User: A histidine on a helix of my target, a DUF1318 domain-containing protein from Betaproteobacteria, sits against two loops of a nanobody.

Target: MKFKRYALLFACLALPVAAADSAKDSAKDAAKPAINLDIGAPTVIVVKHSLTQRTSRLVRFYEAGEIGLGHDGLIYLRDNSRMSLAKRQIAEKLIDAENPERRALIQALADSNHRRDAEPEIWELMRERWNKQWKSGWWLRDAQGKWSKKP

Starting nanobody: EVQLLESGGGLVQPGGSLRLSCAASGFTVDDYIMSWVRQAPGKGPEWVSGITDGSDSTYYADSVKGRFTISRDNSKNTLYLQMNSLRAEDTAVYYCARILHYHPSRGRLTYYRGQGTLVTVSS

Co-folded model of the target and the binder:
């Protein structure tokens, strides 16, 4: 039985970025808004949720030492010759989904905080947070590409 | 096949309360980030509230915090918005939304929405 294809109502709407303060910039123009990494903006919520949901699939690779955390806050495949081709392909797909969303989170945080000037600072703050959340025994990759276990 | 049907809007006095409902079909509300979005006359859409899939984490725009409560009933596949202490500025068409995707290059979310239900807060 063939069904007619209907275009569902597809609204590509720009949801407003819920930066909290309406008292923006009008009073003391020397002070920039404080950066809130936990801002409840819809774009930040969506990206953080997607990252969180992927974590359950990634943790097995982290524990096996097959994926590690780079100095830049992104995740990388670690050379693991014991991985089957199928497992390696899954790991690569997970990395390819994760890293662009980590980058998108930085942009969403900058936009939501009205601090587009501060992407490098936000990146550093998030890199520190991800490093702090990284568990003992999981692998780290330094700026020279050298691997070590987190103590 | 995906349908969102909002109901429960109406005319209410300032300080009053309304409960909006969104009956969903063609998908399970617990599988998606669900939101309420409103559009006042002559204005662009404004995100009001959201609830995450599976975890029941809830989020609110600052303009509605402490007055509005989002919830869902998975047995009825229905999303709710309890609106208390209503103000004139809450007057809008309220849409139930199923969040699909975030487009970082455009800073935008893609979502499905229903036809909406009108809330008028006026003395």

How do they meet?

Advisor: Every structure and outcome here is a computed prediction, with no measurement behind it. Numbering runs sequentially along each chain. That histidine, His49, touches the binder's Ile33 in CDR1 and Thr52 and Asp53 in CDR2. CDR3 covers nearby helical surface, including target Pro42, Thr43, Val46 and Ala108.

User: Assess whether T52P damages binding.

Advisor: It does; predicted binding suffers badly. Binder Thr52 rests against target His49, whereas the proline variant has no reliable pose. Proline may distort the CDR2 backbone.

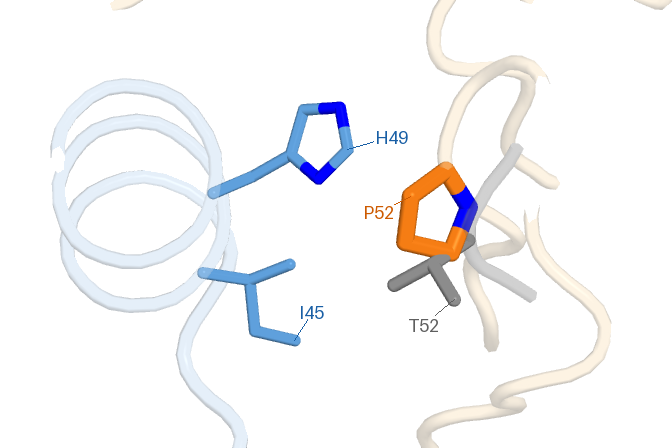
T52P beside target Ile45 and His49, with the old side chain gray, the new one orange and target residues blue. In every panel, a dashed line is a polar contact in that particular model; the text goes by what most predictions agree on, which may be fewer bonds.

User: I'm curious whether L109I leaves the target bound more firmly.

Advisor: No, less firmly, as modelled. Leu109 in CDR3 lies across target Pro42, Thr43 and Val46, and with isoleucine the binder's placement becomes uncertain. Branching next to the backbone may fit this patch poorly.

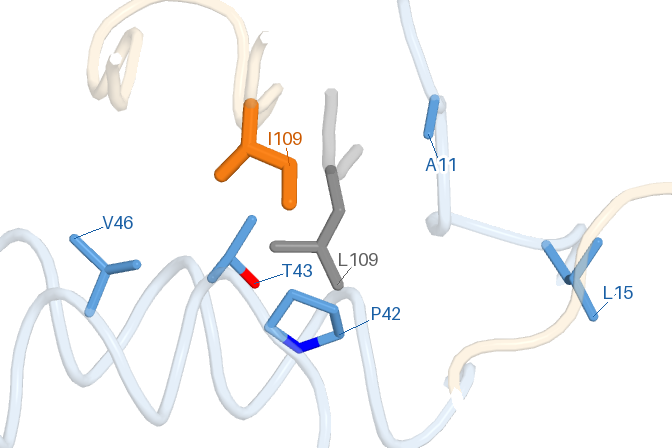
L109I with target Pro42, Thr43 and Val46.

User: Is the D53E variant going to bind worse?

Advisor: Yes, it is predicted to be worse. Binder Asp53 hydrogen-bonds to target His49 and Gln53. Glutamate keeps the charge but yields no dependable pose, which suggests that side-chain length matters.

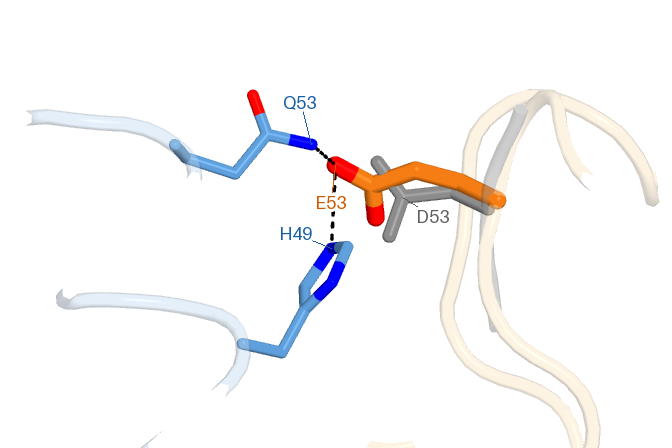
D53E with target His49 and Gln53.

User: Classify the effect of Y112F on binding as increased, decreased or unchanged.

Advisor: Essentially unchanged in the prediction. Tyr112 in CDR3 touches target Leu8, and phenylalanine also reaches Leu9 and Phe10, to no evident benefit. The starting nanobody remains the working design.

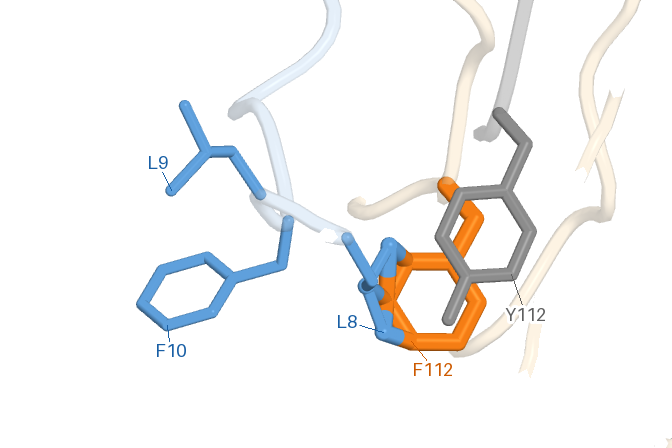
Y112F with target Leu8, Leu9 and Phe10.

User: Does H101G damage binding?

Advisor: It doesn't; predicted binding improves, and the replacement joins the working design. His101 in CDR3 has no steady contact, while glycine just grazes target Val46 in a shifted pose. So slight a contact explains little, but removing bulk may let the loop settle better.

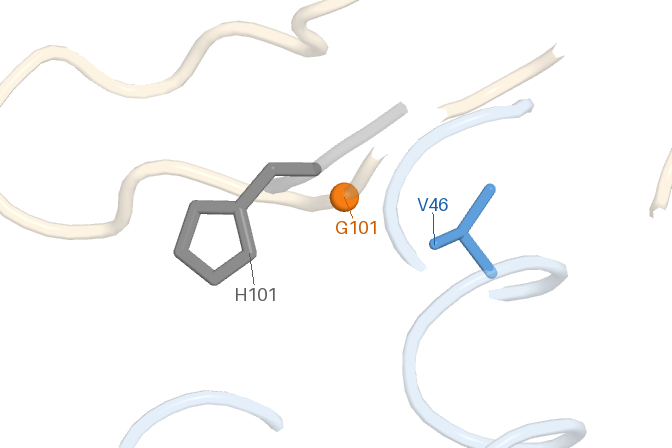
H101G with target Val46.

User: Does G107Y hold the target more firmly than the working design does?

Advisor: Yes, more firmly by prediction, so it is carried forward. Gly107 in CDR3 only brushes target Thr43 and Asp111. With the pose shifted, tyrosine lies against target Gln107, Asp111 and Arg116 and hydrogen-bonds to Glu119. A broad ring with a polar tip plausibly suits this polar edge.

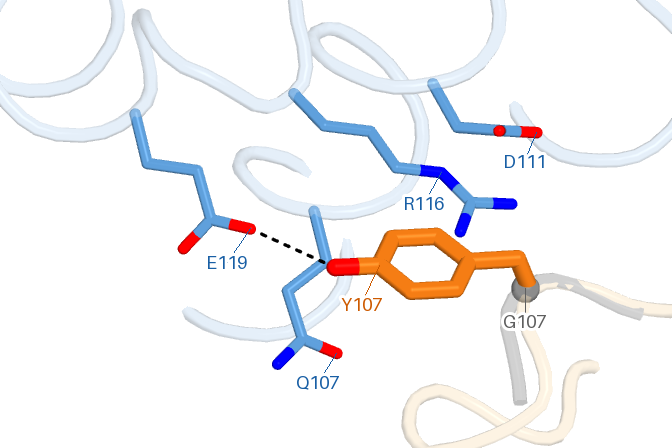
G107Y with target Gln107, Asp111, Arg116 and Glu119, the old binder overlaid on the new pose.

User: Is Y111M going to bind worse?

Advisor: No, about equally, as computed. The pose moves, but neither side chain at this CDR3 position keeps a steady contact. The working design retains tyrosine.

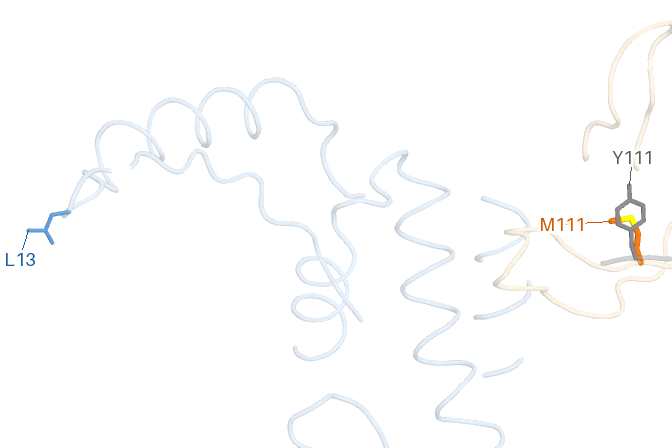
Y111M with target Leu13.

User: Classify the effect of L109F.

Advisor: Predicted binding is greatly decreased. The leucine's fit against target Pro42, Thr43 and Val46 gives way to an uncertain pose. Phenylalanine is hydrophobic too, but its rigid ring is probably too bulky here.

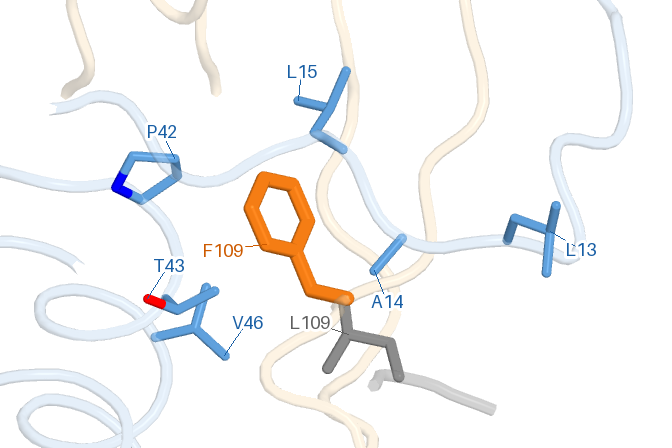
L109F with target residues including Pro42, Thr43 and Val46.

User: Assess whether Y102F harms binding.

Advisor: It does; modelled binding suffers severely. Tyr102 in CDR3 sits among target Thr43, Val47, Ala104 and Ala108, hydrogen-bonding to the Ala108 backbone. Phenylalanine keeps most of that packing and adds Val46, but loses Ala108 and the bond.

As the pose shifts, the binder's framework Trp47 gains target Gly40, Ala41 and Ile45, while binder Ile99, Tyr107 and Leu109 lose target Val46, Arg116 and Thr43, respectively. The hydroxyl seems to help position the whole loop.

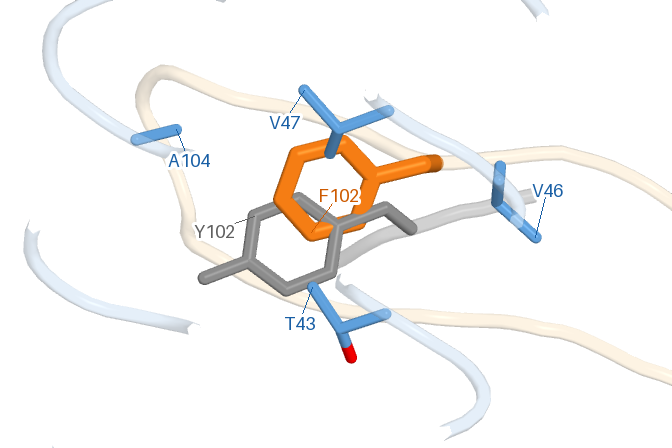
Y102F with target Thr43, Val46, Val47 and Ala104, the old binder overlaid on the new pose.

User: I'm curious whether Y102W gives a firmer hold.

Advisor: No, a far weaker one is predicted. Tyrosine's packing and its bond to target Ala108 are replaced by no trustworthy arrangement. Tryptophan is larger and lacks the hydroxyl, so an aromatic ring alone appears insufficient.

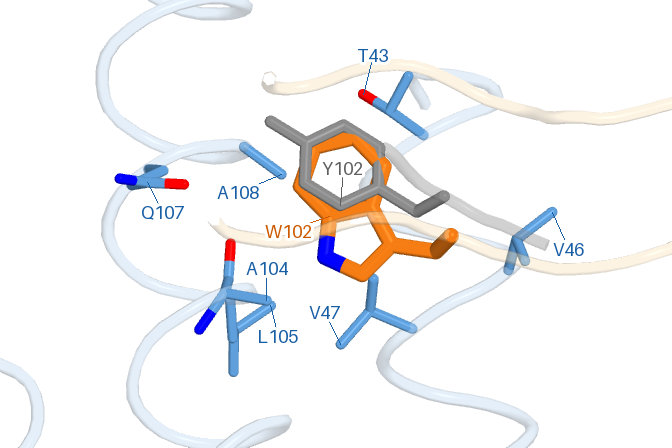
W102 of the Y102W variant laid onto the earlier pose, with target Thr43, Val47, Ala104 and Ala108.

User: Will the I33N variant bind worse?

Advisor: No, about equally in the prediction. Binder Ile33 leans on target Val46 and His49, which asparagine only skims. The pose shifts and binder Asp53 stops packing against His49, so some loosening here appears tolerable. Isoleucine stays in the working design.

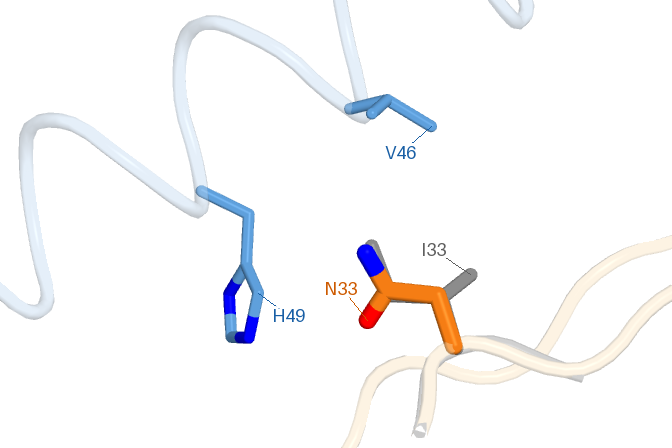
I33N with target Val46 and His49, the old binder overlaid on the new pose.

User: How would you classify the effect of P104N?

Advisor: As a large decrease in computed binding. Pro104 in CDR3 rests on target Ala104, while asparagine finds no steady partner. In the shifted pose, binder Glu1, Tyr111 and Tyr112 meet target Arg5, Ala11 and Leu8, respectively, which evidently does not compensate.

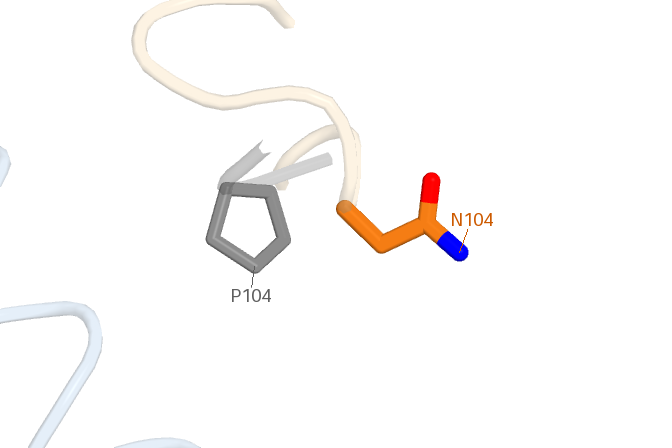
P104N, the old binder overlaid on the new pose, with no target residue near enough to draw.

User: Assess whether P104S damages binding.

Advisor: It doesn't; predicted binding is stable. The pose adjusts, exchanging proline's packing on target Ala104 for a hydrogen bond from the serine backbone to target Gln107. Serine may be small enough to fit where asparagine does not. The working design keeps proline.

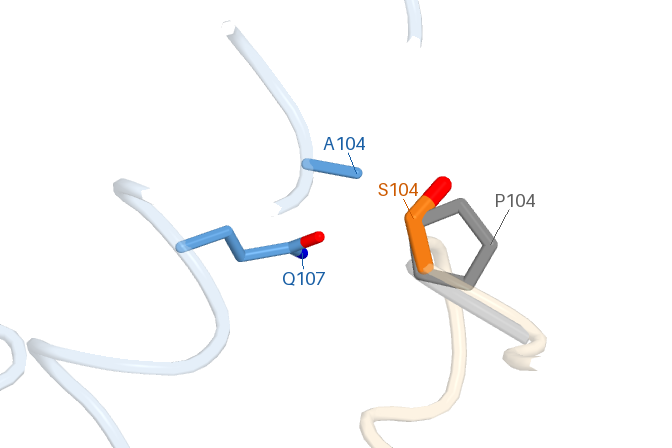
P104S with target Ala104 and Gln107, the old binder overlaid on the new pose.

User: Does H103D leave the target bound more firmly?

Advisor: Yes, more firmly, as modelled, and it enters the working design. Neither residue at this CDR3 position steadily touches the target, so direct contacts do not explain the gain. The pose shifts, perhaps through a change in loop shape or charge.

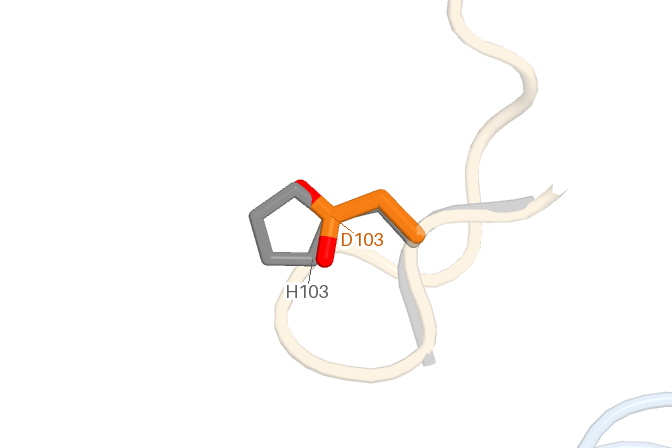
H103D, with no target residue near enough to draw.

User: Is P104L going to bind worse?

Advisor: Yes, far worse by prediction. Binder Pro104 now both touches target Ala104 and bonds through its backbone to target Gln107. Leucine does the same in a shifted pose, so those contacts do not account for the loss. Taken with asparagine and serine, it suggests that the position needs a compact residue.

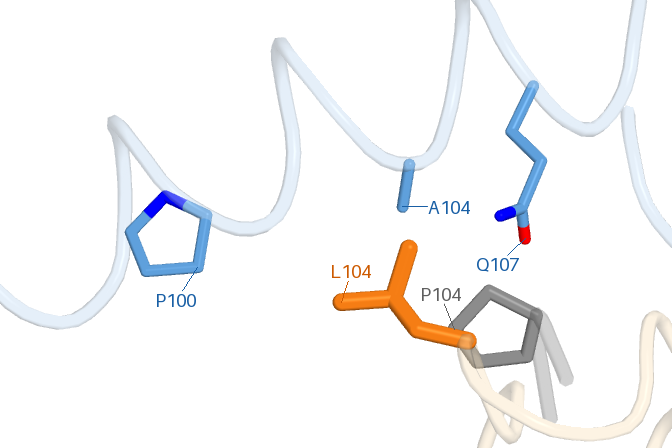
P104L with target Pro100, Ala104 and Gln107, the old binder overlaid on the new pose.

User: Classify the effect of Y107G.

Advisor: Predicted binding is decreased. Returning to glycine gives up the ring's packing against target Gln107, Asp111 and Arg116, leaving faint contact with Thr43 and Asp111 as the pose moves. The tyrosine thus appears to matter with binder Asp103 present too.

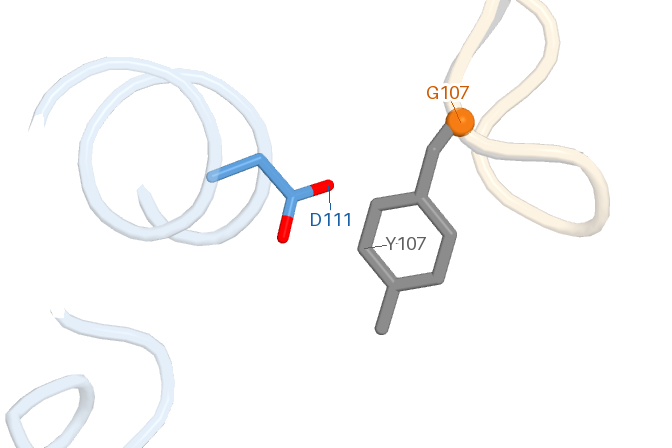
Y107G with target Asp111, the old binder overlaid on the new pose.

User: Does L109Q damage binding?

Advisor: It does; computed binding falls sharply. Leucine spans target Pro42, Thr43 and Val46, but glutamine keeps only Pro42 in an altered pose. A polar amide is probably a poor match for this largely nonpolar patch.

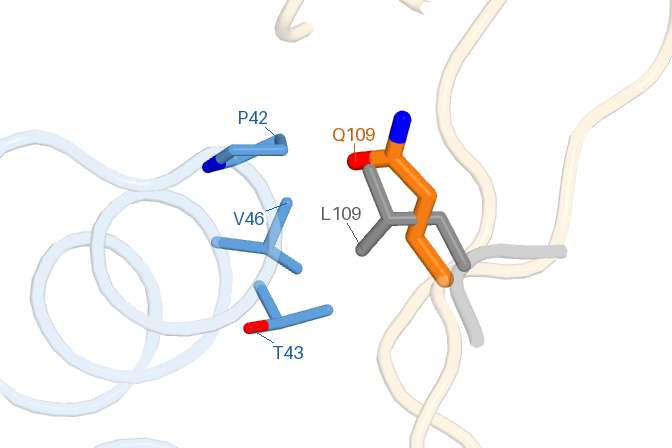
L109Q with target Pro42, Thr43 and Val46, the old binder overlaid on the new pose.

User: I'm curious whether L109V binds more firmly than the working design.

Advisor: No, less firmly in the prediction. Valine reaches the same target Pro42, Thr43 and Val46, and binder Trp47 gains target Ile45, so the contacts leave the drop unexplained. Valine is shorter than leucine and, like isoleucine, branches near the backbone, which may make it less snug.

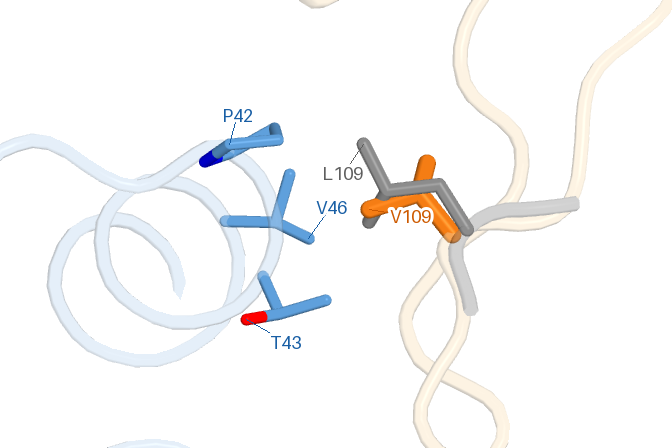
L109V with target Pro42, Thr43 and Val46, the old binder overlaid on the new pose.

User: Which design ranks highest overall?

Advisor: The one carrying H101G/H103D/G107Y, which has a confidently modelled interface and is predicted to bind far better than the start.

Its sequence: EVQLLESGGGLVQPGGSLRLSCAASGFTVDDYIMSWVRQAPGKGPEWVSGITDGSDSTYYADSVKGRFTISRDNSKNTLYLQMNSLRAEDTAVYYCARILGYDPSRYRLTYYRGQGTLVTVSS

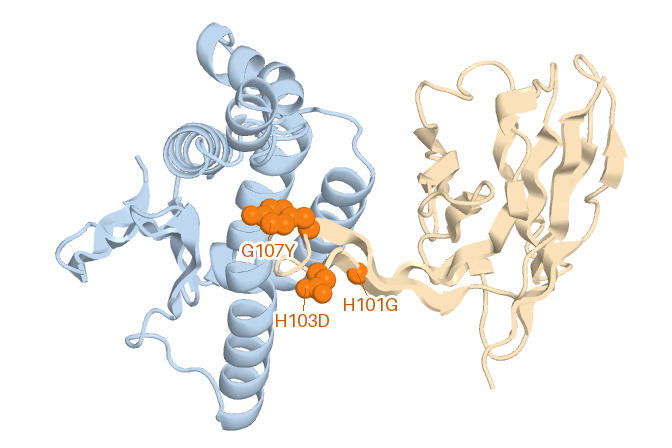
The whole final complex, target pale blue and binder pale orange, with side chains that differ from the start as orange spheres.

User: What does this target want from a binder?

Advisor: The predictions favor a CDR3 closely fitted to the target's helical surface. They prefer tyrosine at binder position 102, its ring against target Thr43, Val47, Ala104 and Ala108 and its hydroxyl available for a hydrogen bond, made to target Gln107 in the final design. They also favor leucine at 109 over target Pro42, Thr43 and Val46, tyrosine at 107 along target Gln107, Asp111 and Arg116, and a compact proline or serine at 104. Glycine at 101 and aspartate at 103 each outperform histidine despite little or no contact. In CDR2, Thr52 and Asp53 are preferred beside target His49.

The replacements predicted to hurt are proline at binder position 52, glutamate at 53, phenylalanine or tryptophan at 102, asparagine or leucine at 104, glycine at 107, and aromatic, polar or beta-branched side chains at 109. Positions 33, 111 and 112 tolerate the replacements tried, and extra contacts near the target's N-terminus bring no predicted advantage.